Mutational analysis of a minibinder against glutathione-specific gamma-glutamylcyclotransferase

The target is glutathione-specific gamma-glutamylcyclotransferase from Enterobacterales.

Target sequence: MLTREFLKSADCQSSFGPIEESLLLSTEQRTESLHQFLLNKPTKGPLWVFGYGSLMWNPLLDHDRVETAHLEGWSREFCLSLIAGRGTAEAPGRMLALVKGGSTTGLAFKLCCESWESELALLWKREMLTGCYRPLWQPLTLESGEIIEALVFVANPQHCLFKIKESMACQARIIASAQGPLGKNLTYLQEMVVTFQRYGIQEPTLTALTEYAAQLSMEMSATTSE

Starting binder sequence: SMRAFKKRIRELLRELKKTIKKIQALDDDEDDEEEEKRLLKRLDKLEKELAKVLKAFHEAYGIQLVRDAQKALESDDEGLQYGAINYLYAIFVQ

Computed backbone of the complex, before any changes:
Amino acid sequence: MLTREFLKSADCQSSFGPIEESLLLSTEQRTESLHQFLLNKPTKGPLWVFGYGSLMWNPLLDHDRVETAHLEGWSREFCLSLIAGRGTAEAPGRMLALVKGGSTTGLAFKLCCESWESELALLWKREMLTGCYRPLWQPLTLESGEIIEALVFVANPQHCLFKIKESMACQARIIASAQGPLGKNLTYLQEMVVTFQRYGIQEPTLTALTEYAAQLSMEMSATTSE
Amino acid sequence: SMRAFKKRIRELLRELKKTIKKIQALDDDEDDEEEEKRLLKRLDKLEKELAKVLKAFHEAYGIQLVRDAQKALESDDEGLQYGAINYLYAIFVQ
């Protein structure tokens, strides 16, 4: 139960940890980005969103349909510096995105016609916080063979939070030790692996990264205990 | 529907933030004591209602975030409760 004493304390001021203001996009920048994205919609029809990370197990988007979908030309990579939530600016973690090359199987969410505008506005607030993602229109192949155009967030390689290819050992060490007010960076990867197993998605490199980071995390705990 | 759950959650979160802000603005003088009691009762009622809605939403859709937030709200840890309210507000309102 929340008390007046707690609510007046300094402890209640912090919720997610600070992000350096110079790293944040303005409300104006995010609004303009969304407007331009919608002007460039290649076809009439429903709006689809591609989920390849946390959207797969936390799909808070109002949607009529969800389907397994294939994206050609983009692959999963832990290539963004994670400075809030499950990491900090002082000890960053790693965040999942898409990089050019390969392919990715994920979920396509068809947004409801009566709510898609409000859903996109909220999604932009969450995904376009720093501009480390680029919103693109990309074709997805559904299980039926149908091709649809979807919103796909990919890594922005020009962004200061983008990390040029790191070794698995480097990534594993960073992920194993990074944490923030929302918990450990490693927990995200463990939920990701469970989700891939649920949908029969093959990501052997990311599974190996997760296992390696888990091993390092256990070794770090063992050496710091008395 | 998911839209209906999200609309109700947004309504409750807005009321929670308003109620918290009013409690934080109260003076320590004697005249605010009855208002404080009223606001704390309202806060407790809103938290319990939010937990009920989150439980129903999770039962309908199986979304892990919603279950984690419900557990945090029902905990005895004020930091977890407050953190859950702020996290949900950021996702559903801001």

All structures and binding outcomes described here are computed predictions, and none has been tested by experiment.

1. The first variant changes I to P at position 63, and is predicted to perform far worse than the starting design, which serves as the initial reference. In a binder loop, I63 rests against target N58, P59 and L60, whereas the proline variant cannot be placed reliably on the target. Proline restricts the backbone and offers less hydrophobic reach, and either could explain the loss.

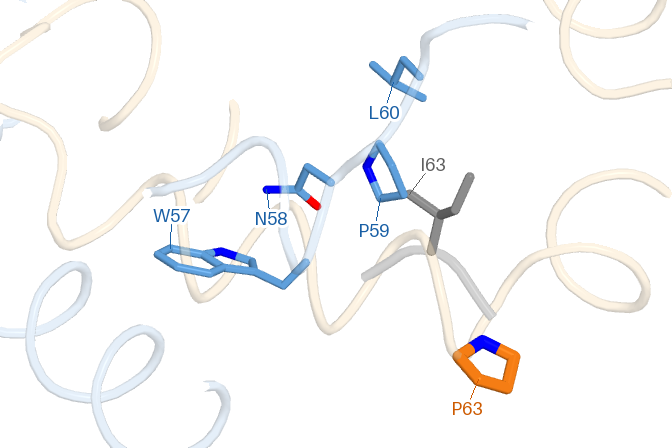
I to P at position 63, laid onto the earlier pose, with the old side chain gray, the new one orange and target W57, N58, P59 and L60 blue. Only one of the repeated predictions is pictured each time, with dashes for its possible hydrogen bonds; some don't hold up in repeat predictions, and the text doesn't count them.

2. Changing E to K at position 47 and E to D at position 78 gives a far stronger predicted binder. In helix 2, E47 lies against target L2, while K47 only grazes target M1. In helix 4, the shorter D78 keeps contact with target L2 and F6 and a hydrogen bond to T3, and bonds to the backbone of L2 instead of that of T3. Binder K6, D44 and D68 also gain contacts with target L122, M1 and L182, respectively. This variant cannot divide the credit between its mutations, and both are carried forward in the new reference.

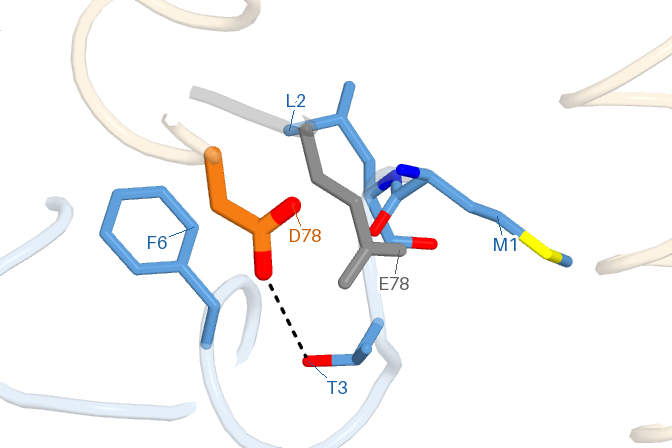
E to D at position 78, beside target M1, L2, T3 and F6.

3. With G to S at position 83 and Y to F at position 87, the binder is expected to grip the target far worse than the reference. In helix 4, G83 brushes target F16 and P181, and Y87 lies over target A84, G85 and L182. The variant has no dependable binding mode. Crowding by serine and loss of the tyrosine hydroxyl are both possible causes.

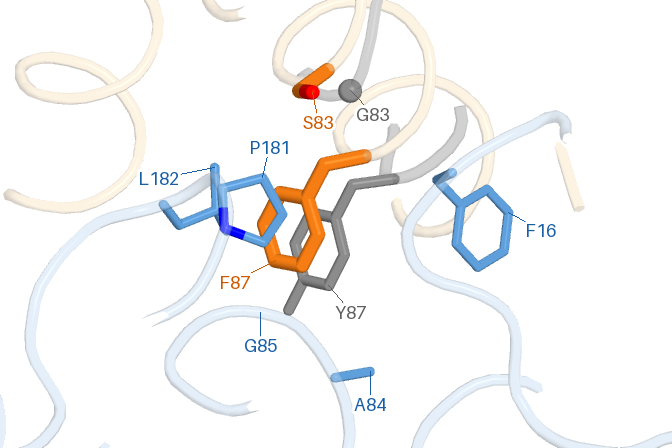
G to S at position 83 and Y to F at position 87, with target F16, A84, G85, P181 and L182.

4. Predicted binding worsens greatly with A to S at position 69 and Q to L at position 81. In the reference, A69 in helix 3 lightly touches target L182, and Q81 in helix 4 meets target L2. Leucine might seem suited to such a nonpolar neighbour, but the variant yields no trustworthy complex, so its contacts cannot show which mutation is responsible.

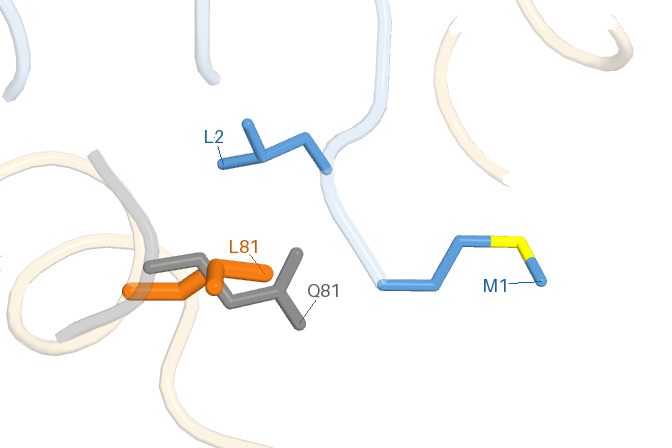
Q to L at position 81, near target M1 and L2.

5. The next variant changes E to A at position 36 and D to E at position 78, and its computed affinity falls far below that of the reference. In helix 2, A36 still touches target R4 but cannot form the salt bridge made by E36. Binder E78 resumes its original contacts with target L2, T3 and F6, giving up the hydrogen bond to the L2 backbone. Both changes may contribute.

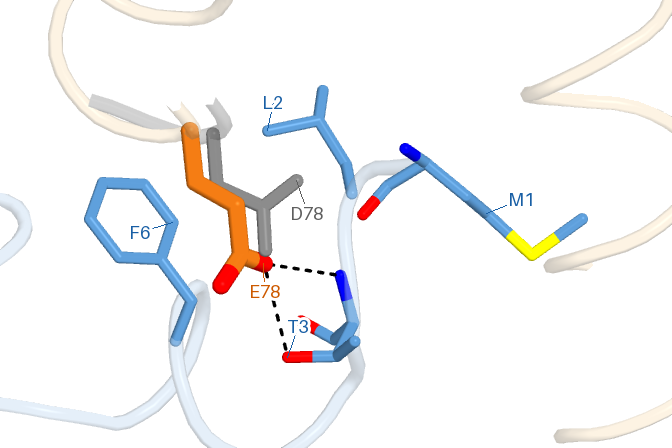
D to E at position 78, with target M1, L2, T3 and F6.

6. Mutating L to M at position 80 likely makes a poorer binder than the reference, according to the prediction. Both side chains lean from helix 4 onto target P181, although binder D44 loses its contact with target M1. The branched leucine may fit the proline ring better than flexible methionine does, but the local contacts do not explain the decline.

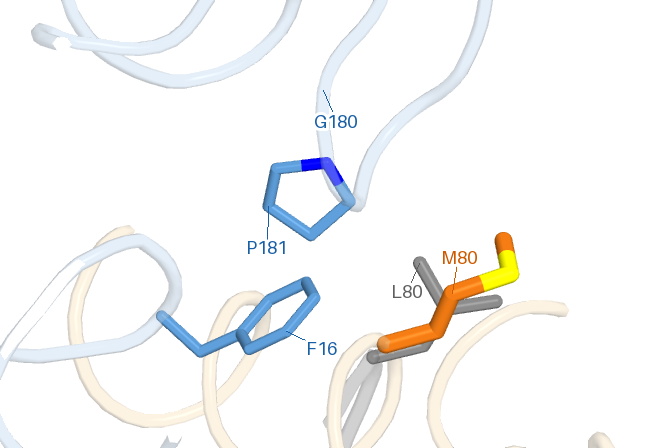
L to M at position 80, near target F16, G180 and P181.

7. The form with M to Y at position 2 and D to Y at position 44 is modelled to perform far worse than the reference. Binder M2, in helix 1, sits against target L60, L61 and D62, and binder D44, in helix 2, against target M1. With the tyrosines, no convincing arrangement emerges. One or both rings may be too bulky for these sites.

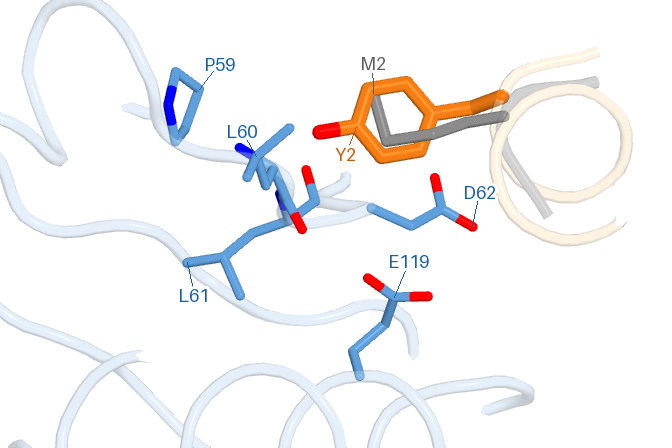
M to Y at position 2, beside target P59, L60, L61, D62 and E119.

8. On its own, D to E at position 78 gives a weaker predicted binder than the reference. Glutamate adds packing against target T3 and moves the backbone hydrogen bond from target L2 to T3. Since the charge is unchanged, the shorter aspartate probably fits the target's N-terminus better. This supports a role for D78 in the gain of variant 2, and suggests that A36 added to the larger loss in variant 5.

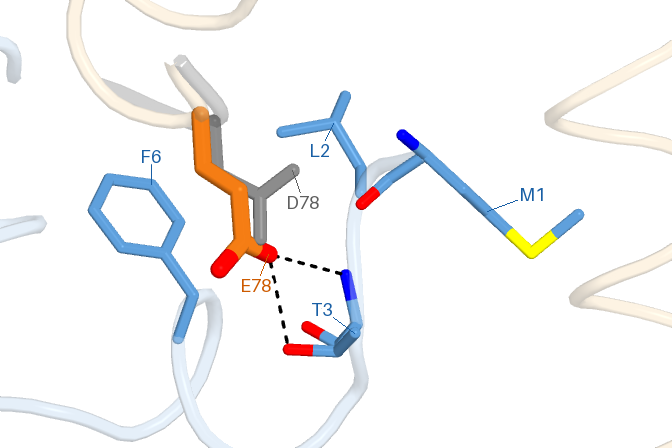
D to E at position 78, alongside target M1, L2, T3 and F6.

9. With D to N at position 28 and Y to W at position 87, the modelled grip on the target is far worse. Binder D28, in a loop, forms a salt bridge with target R4 that neutral asparagine cannot retain. Tryptophan may also fit poorly where binder Y87 meets target A84, G85 and L182. The variant's placement is too uncertain to separate these explanations.

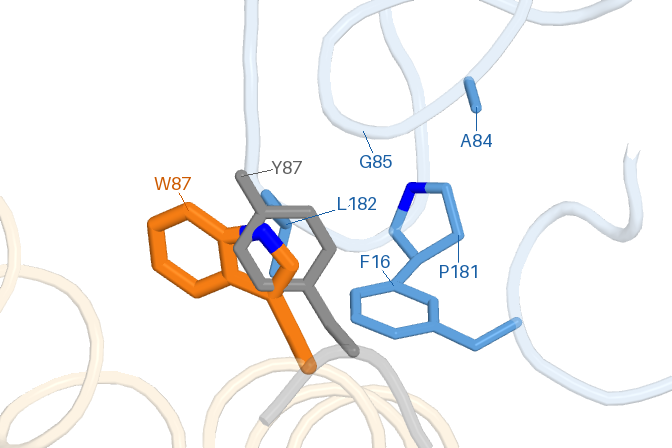
Y to W at position 87, with target F16, A84, G85, P181 and L182.

10. Computed binding worsens sharply with K to E at position 41 and Y to R at position 87. Position 41, in helix 2, has no persistent target contact in either form. Binder R87 still reaches target L182 and gains a backbone hydrogen bond with S15, but leaves A84 and G85. The salt bridge from binder D68 to target R86 is among the losses elsewhere. Every replacement of Y87 accompanies a large decline, suggesting that tyrosine suits this site, though none is tested alone.

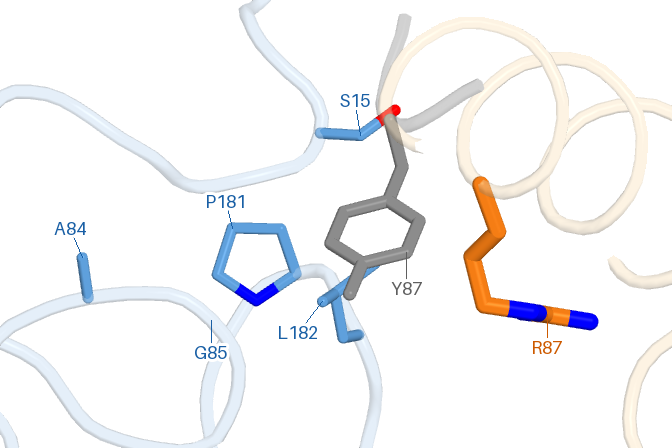
Y to R at position 87, with target S15, A84, G85, P181 and L182.

11. In silico, affinity declines steeply with I to L at position 20 and A to K at position 69. In the reference, I20 in helix 1 contacts target L7 and A69 just reaches target L182, but the variant finds no well-defined position. Lysine is the more drastic substitution, and together with variant 4 this hints at limited room around position 69, without clearing leucine of blame.

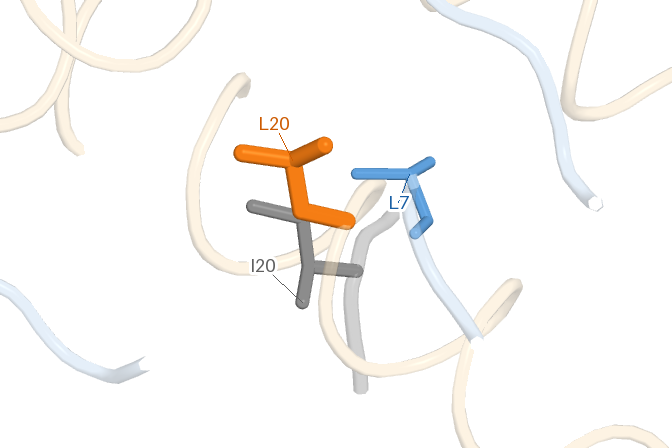
I to L at position 20, next to target L7.

12. The mutation I to Q at position 63 is predicted to make a much poorer binder than the reference. Isoleucine nestles against target N58 and L60, while glutamine leaves the complex unresolved. Because flexible glutamine fares badly, as rigid proline does, the likely requirement is a branched hydrophobic side chain next to target L60.

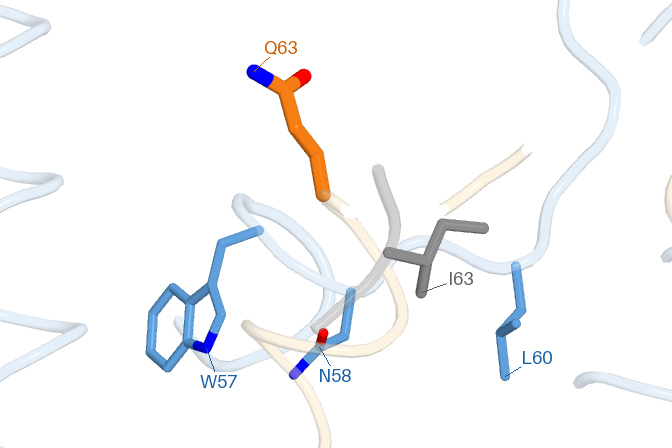
I to Q at position 63, laid onto the earlier pose, with target W57, N58 and L60.

13. The form with E to A at position 36 and N to T at position 86 is predicted to perform on a par with the reference, and is not retained. The salt bridge from position 36 to target R4 again disappears. In helix 4, T86 contacts target F16 and G17 where N86 met P18, and binder K17, I20 and K21 also reach F16. Either these gains offset the lost bridge, or the bridge matters little here.

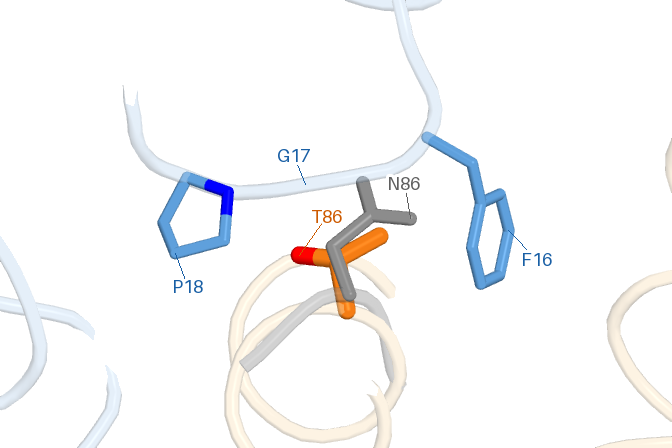
N to T at position 86, beside target F16, G17 and P18.

14. As a variant of the reference, Q to P at position 64 is a stronger predicted binder. At the start of helix 3, Q64 makes a backbone hydrogen bond with target N58, whereas P64 lies against target W57 and E191. Binder R67 gains a salt bridge with target E191, and binder R3 a backbone hydrogen bond with target D62. Proline is well suited to the first turn of a helix and to aromatic neighbours. These benefits apparently outweigh binder I20 leaving target L7 and binder R10 approaching the like-charged target K125. This variant becomes the reference.

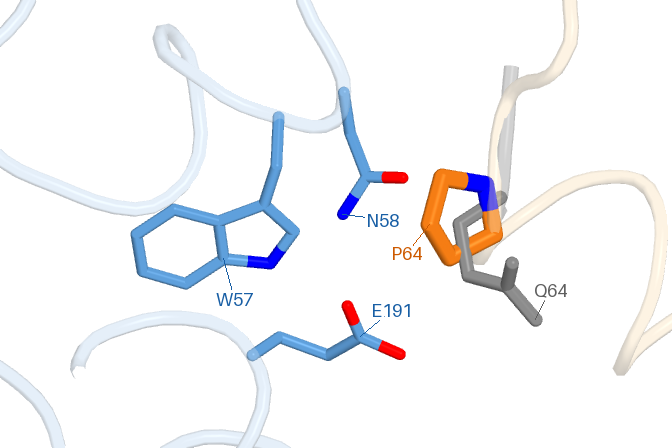
Q to P at position 64, with target W57, N58 and E191.

15. With Q to K at position 24, the binder is expected to grip the target about as well as the reference. In helix 1, Q24 touches target L7 and hydrogen-bonds to its backbone. Lysine trades that bond for a salt bridge with target D11 and lies along L7 and K8. Neighbouring contacts also shift, with binder Y82 leaving target C12 for A10 and D11. The exchanges appear to cancel, and Q24 is kept.

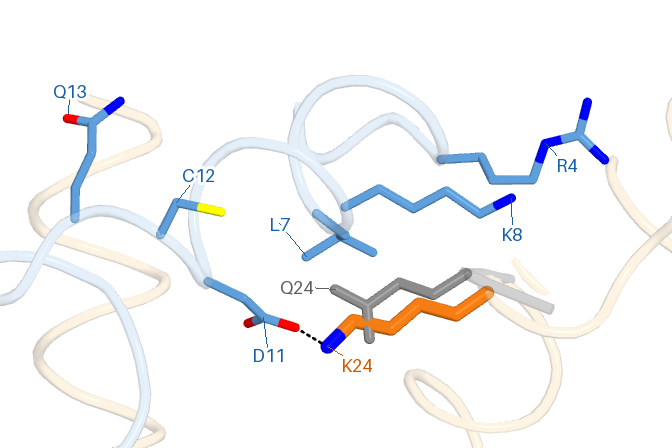
Q to K at position 24, near target L7, K8, D11 and C12.

16. Predicted binding holds with R to V at position 3. In helix 1, R3 makes a backbone hydrogen bond with target D62, while valine simply rests against that residue. Binder F92 also moves from target L122 to L60. The positive charge at position 3 thus seems dispensable, but the reference is unchanged.

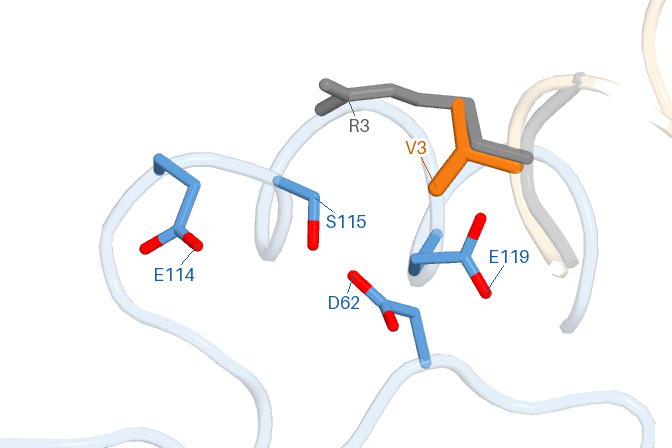
R to V at position 3, with target D62, E114, S115 and E119.

17. With D to L at position 68 and Q to F at position 81, computed affinity drops far below that of the reference. Binder D68, in helix 3, pairs with the charge of target R86 and touches L182. Binder Q81 contacts target M1 and L2 and hydrogen-bonds to the L2 backbone. The variant has no credible docked structure, plausibly because nonpolar side chains cannot replace these polar interactions, though the share of each mutation is unknown.

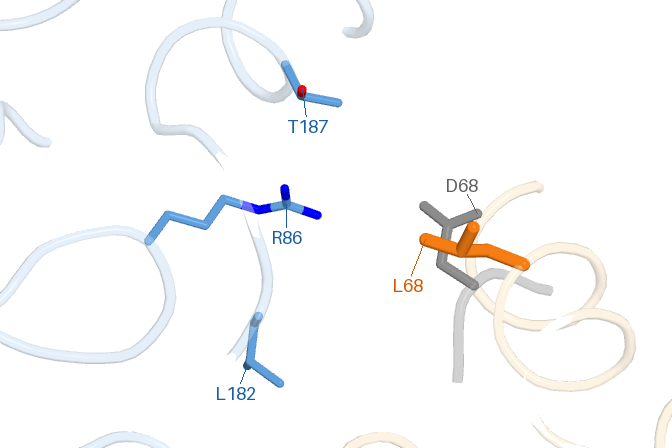
D to L at position 68, beside target R86, L182 and T187.

18. Combining D to I at position 78 with F to Y at position 92 is predicted to give a far poorer binder. Isoleucine cannot reproduce the side-chain hydrogen bonding available to D78 at target T3, and tyrosine adds a hydroxyl where F92, in helix 4, meets the nonpolar target L122. Either could explain why no reliable complex is obtained.

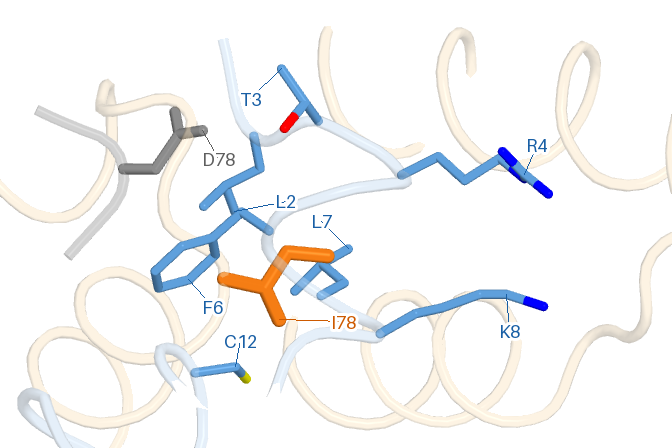
D to I at position 78, laid onto the earlier pose, with target L2, T3, F6 and L7.

The best design overall is variant 14, which carries E to K at position 47, Q to P at position 64 and E to D at position 78. It is predicted to bind far better than the starting design, and its interface is modelled with confidence.

Final binder sequence: SMRAFKKRIRELLRELKKTIKKIQALDDDEDDEEEEKRLLKRLDKLKKELAKVLKAFHEAYGIPLVRDAQKALESDDDGLQYGAINYLYAIFVQ

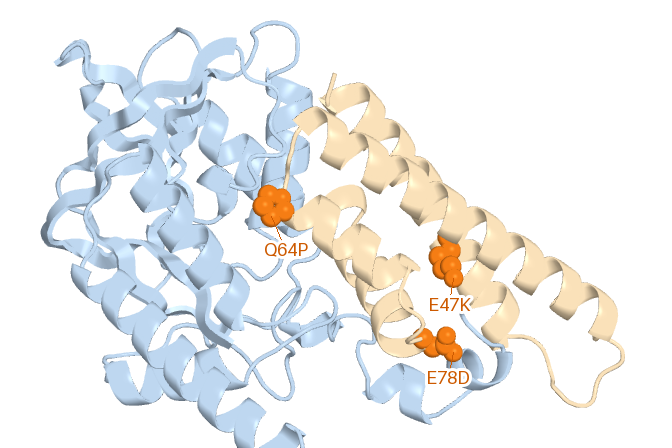
The final complex, with the target pale blue, the binder pale orange and the side chains that differ from the start as orange spheres.

The predictions favor a binder that meets the target's N-terminal region with well-fitted polar groups amid hydrophobic packing. The clearest preference is for aspartate over glutamate at binder position 78, beside target L2, T3 and F6. Nearby, binder Q81 and Q24 bond to the target backbone, although lysine serves equally well at position 24. Binder Y82 covers target F6 and L7, and the acidic D28 and E36 pair with target R4.

Around target W57 to L60, the predictions favor hydrophobic isoleucine at binder position 63 and proline at 64, with binder M2 and F57 also covering target L60. At target P181, leucine is preferred to methionine at binder position 80. Evidence from paired mutations, which is less certain, supports keeping binder Y87 against target A84, G85 and L182, an acid at position 68 opposite target R86, and small residues at 69 and 83. The changes to avoid are proline or glutamine at position 63, a longer acid at 78 and, more tentatively, added bulk at close contacts or nonpolar replacements at positions 68, 78 and 81.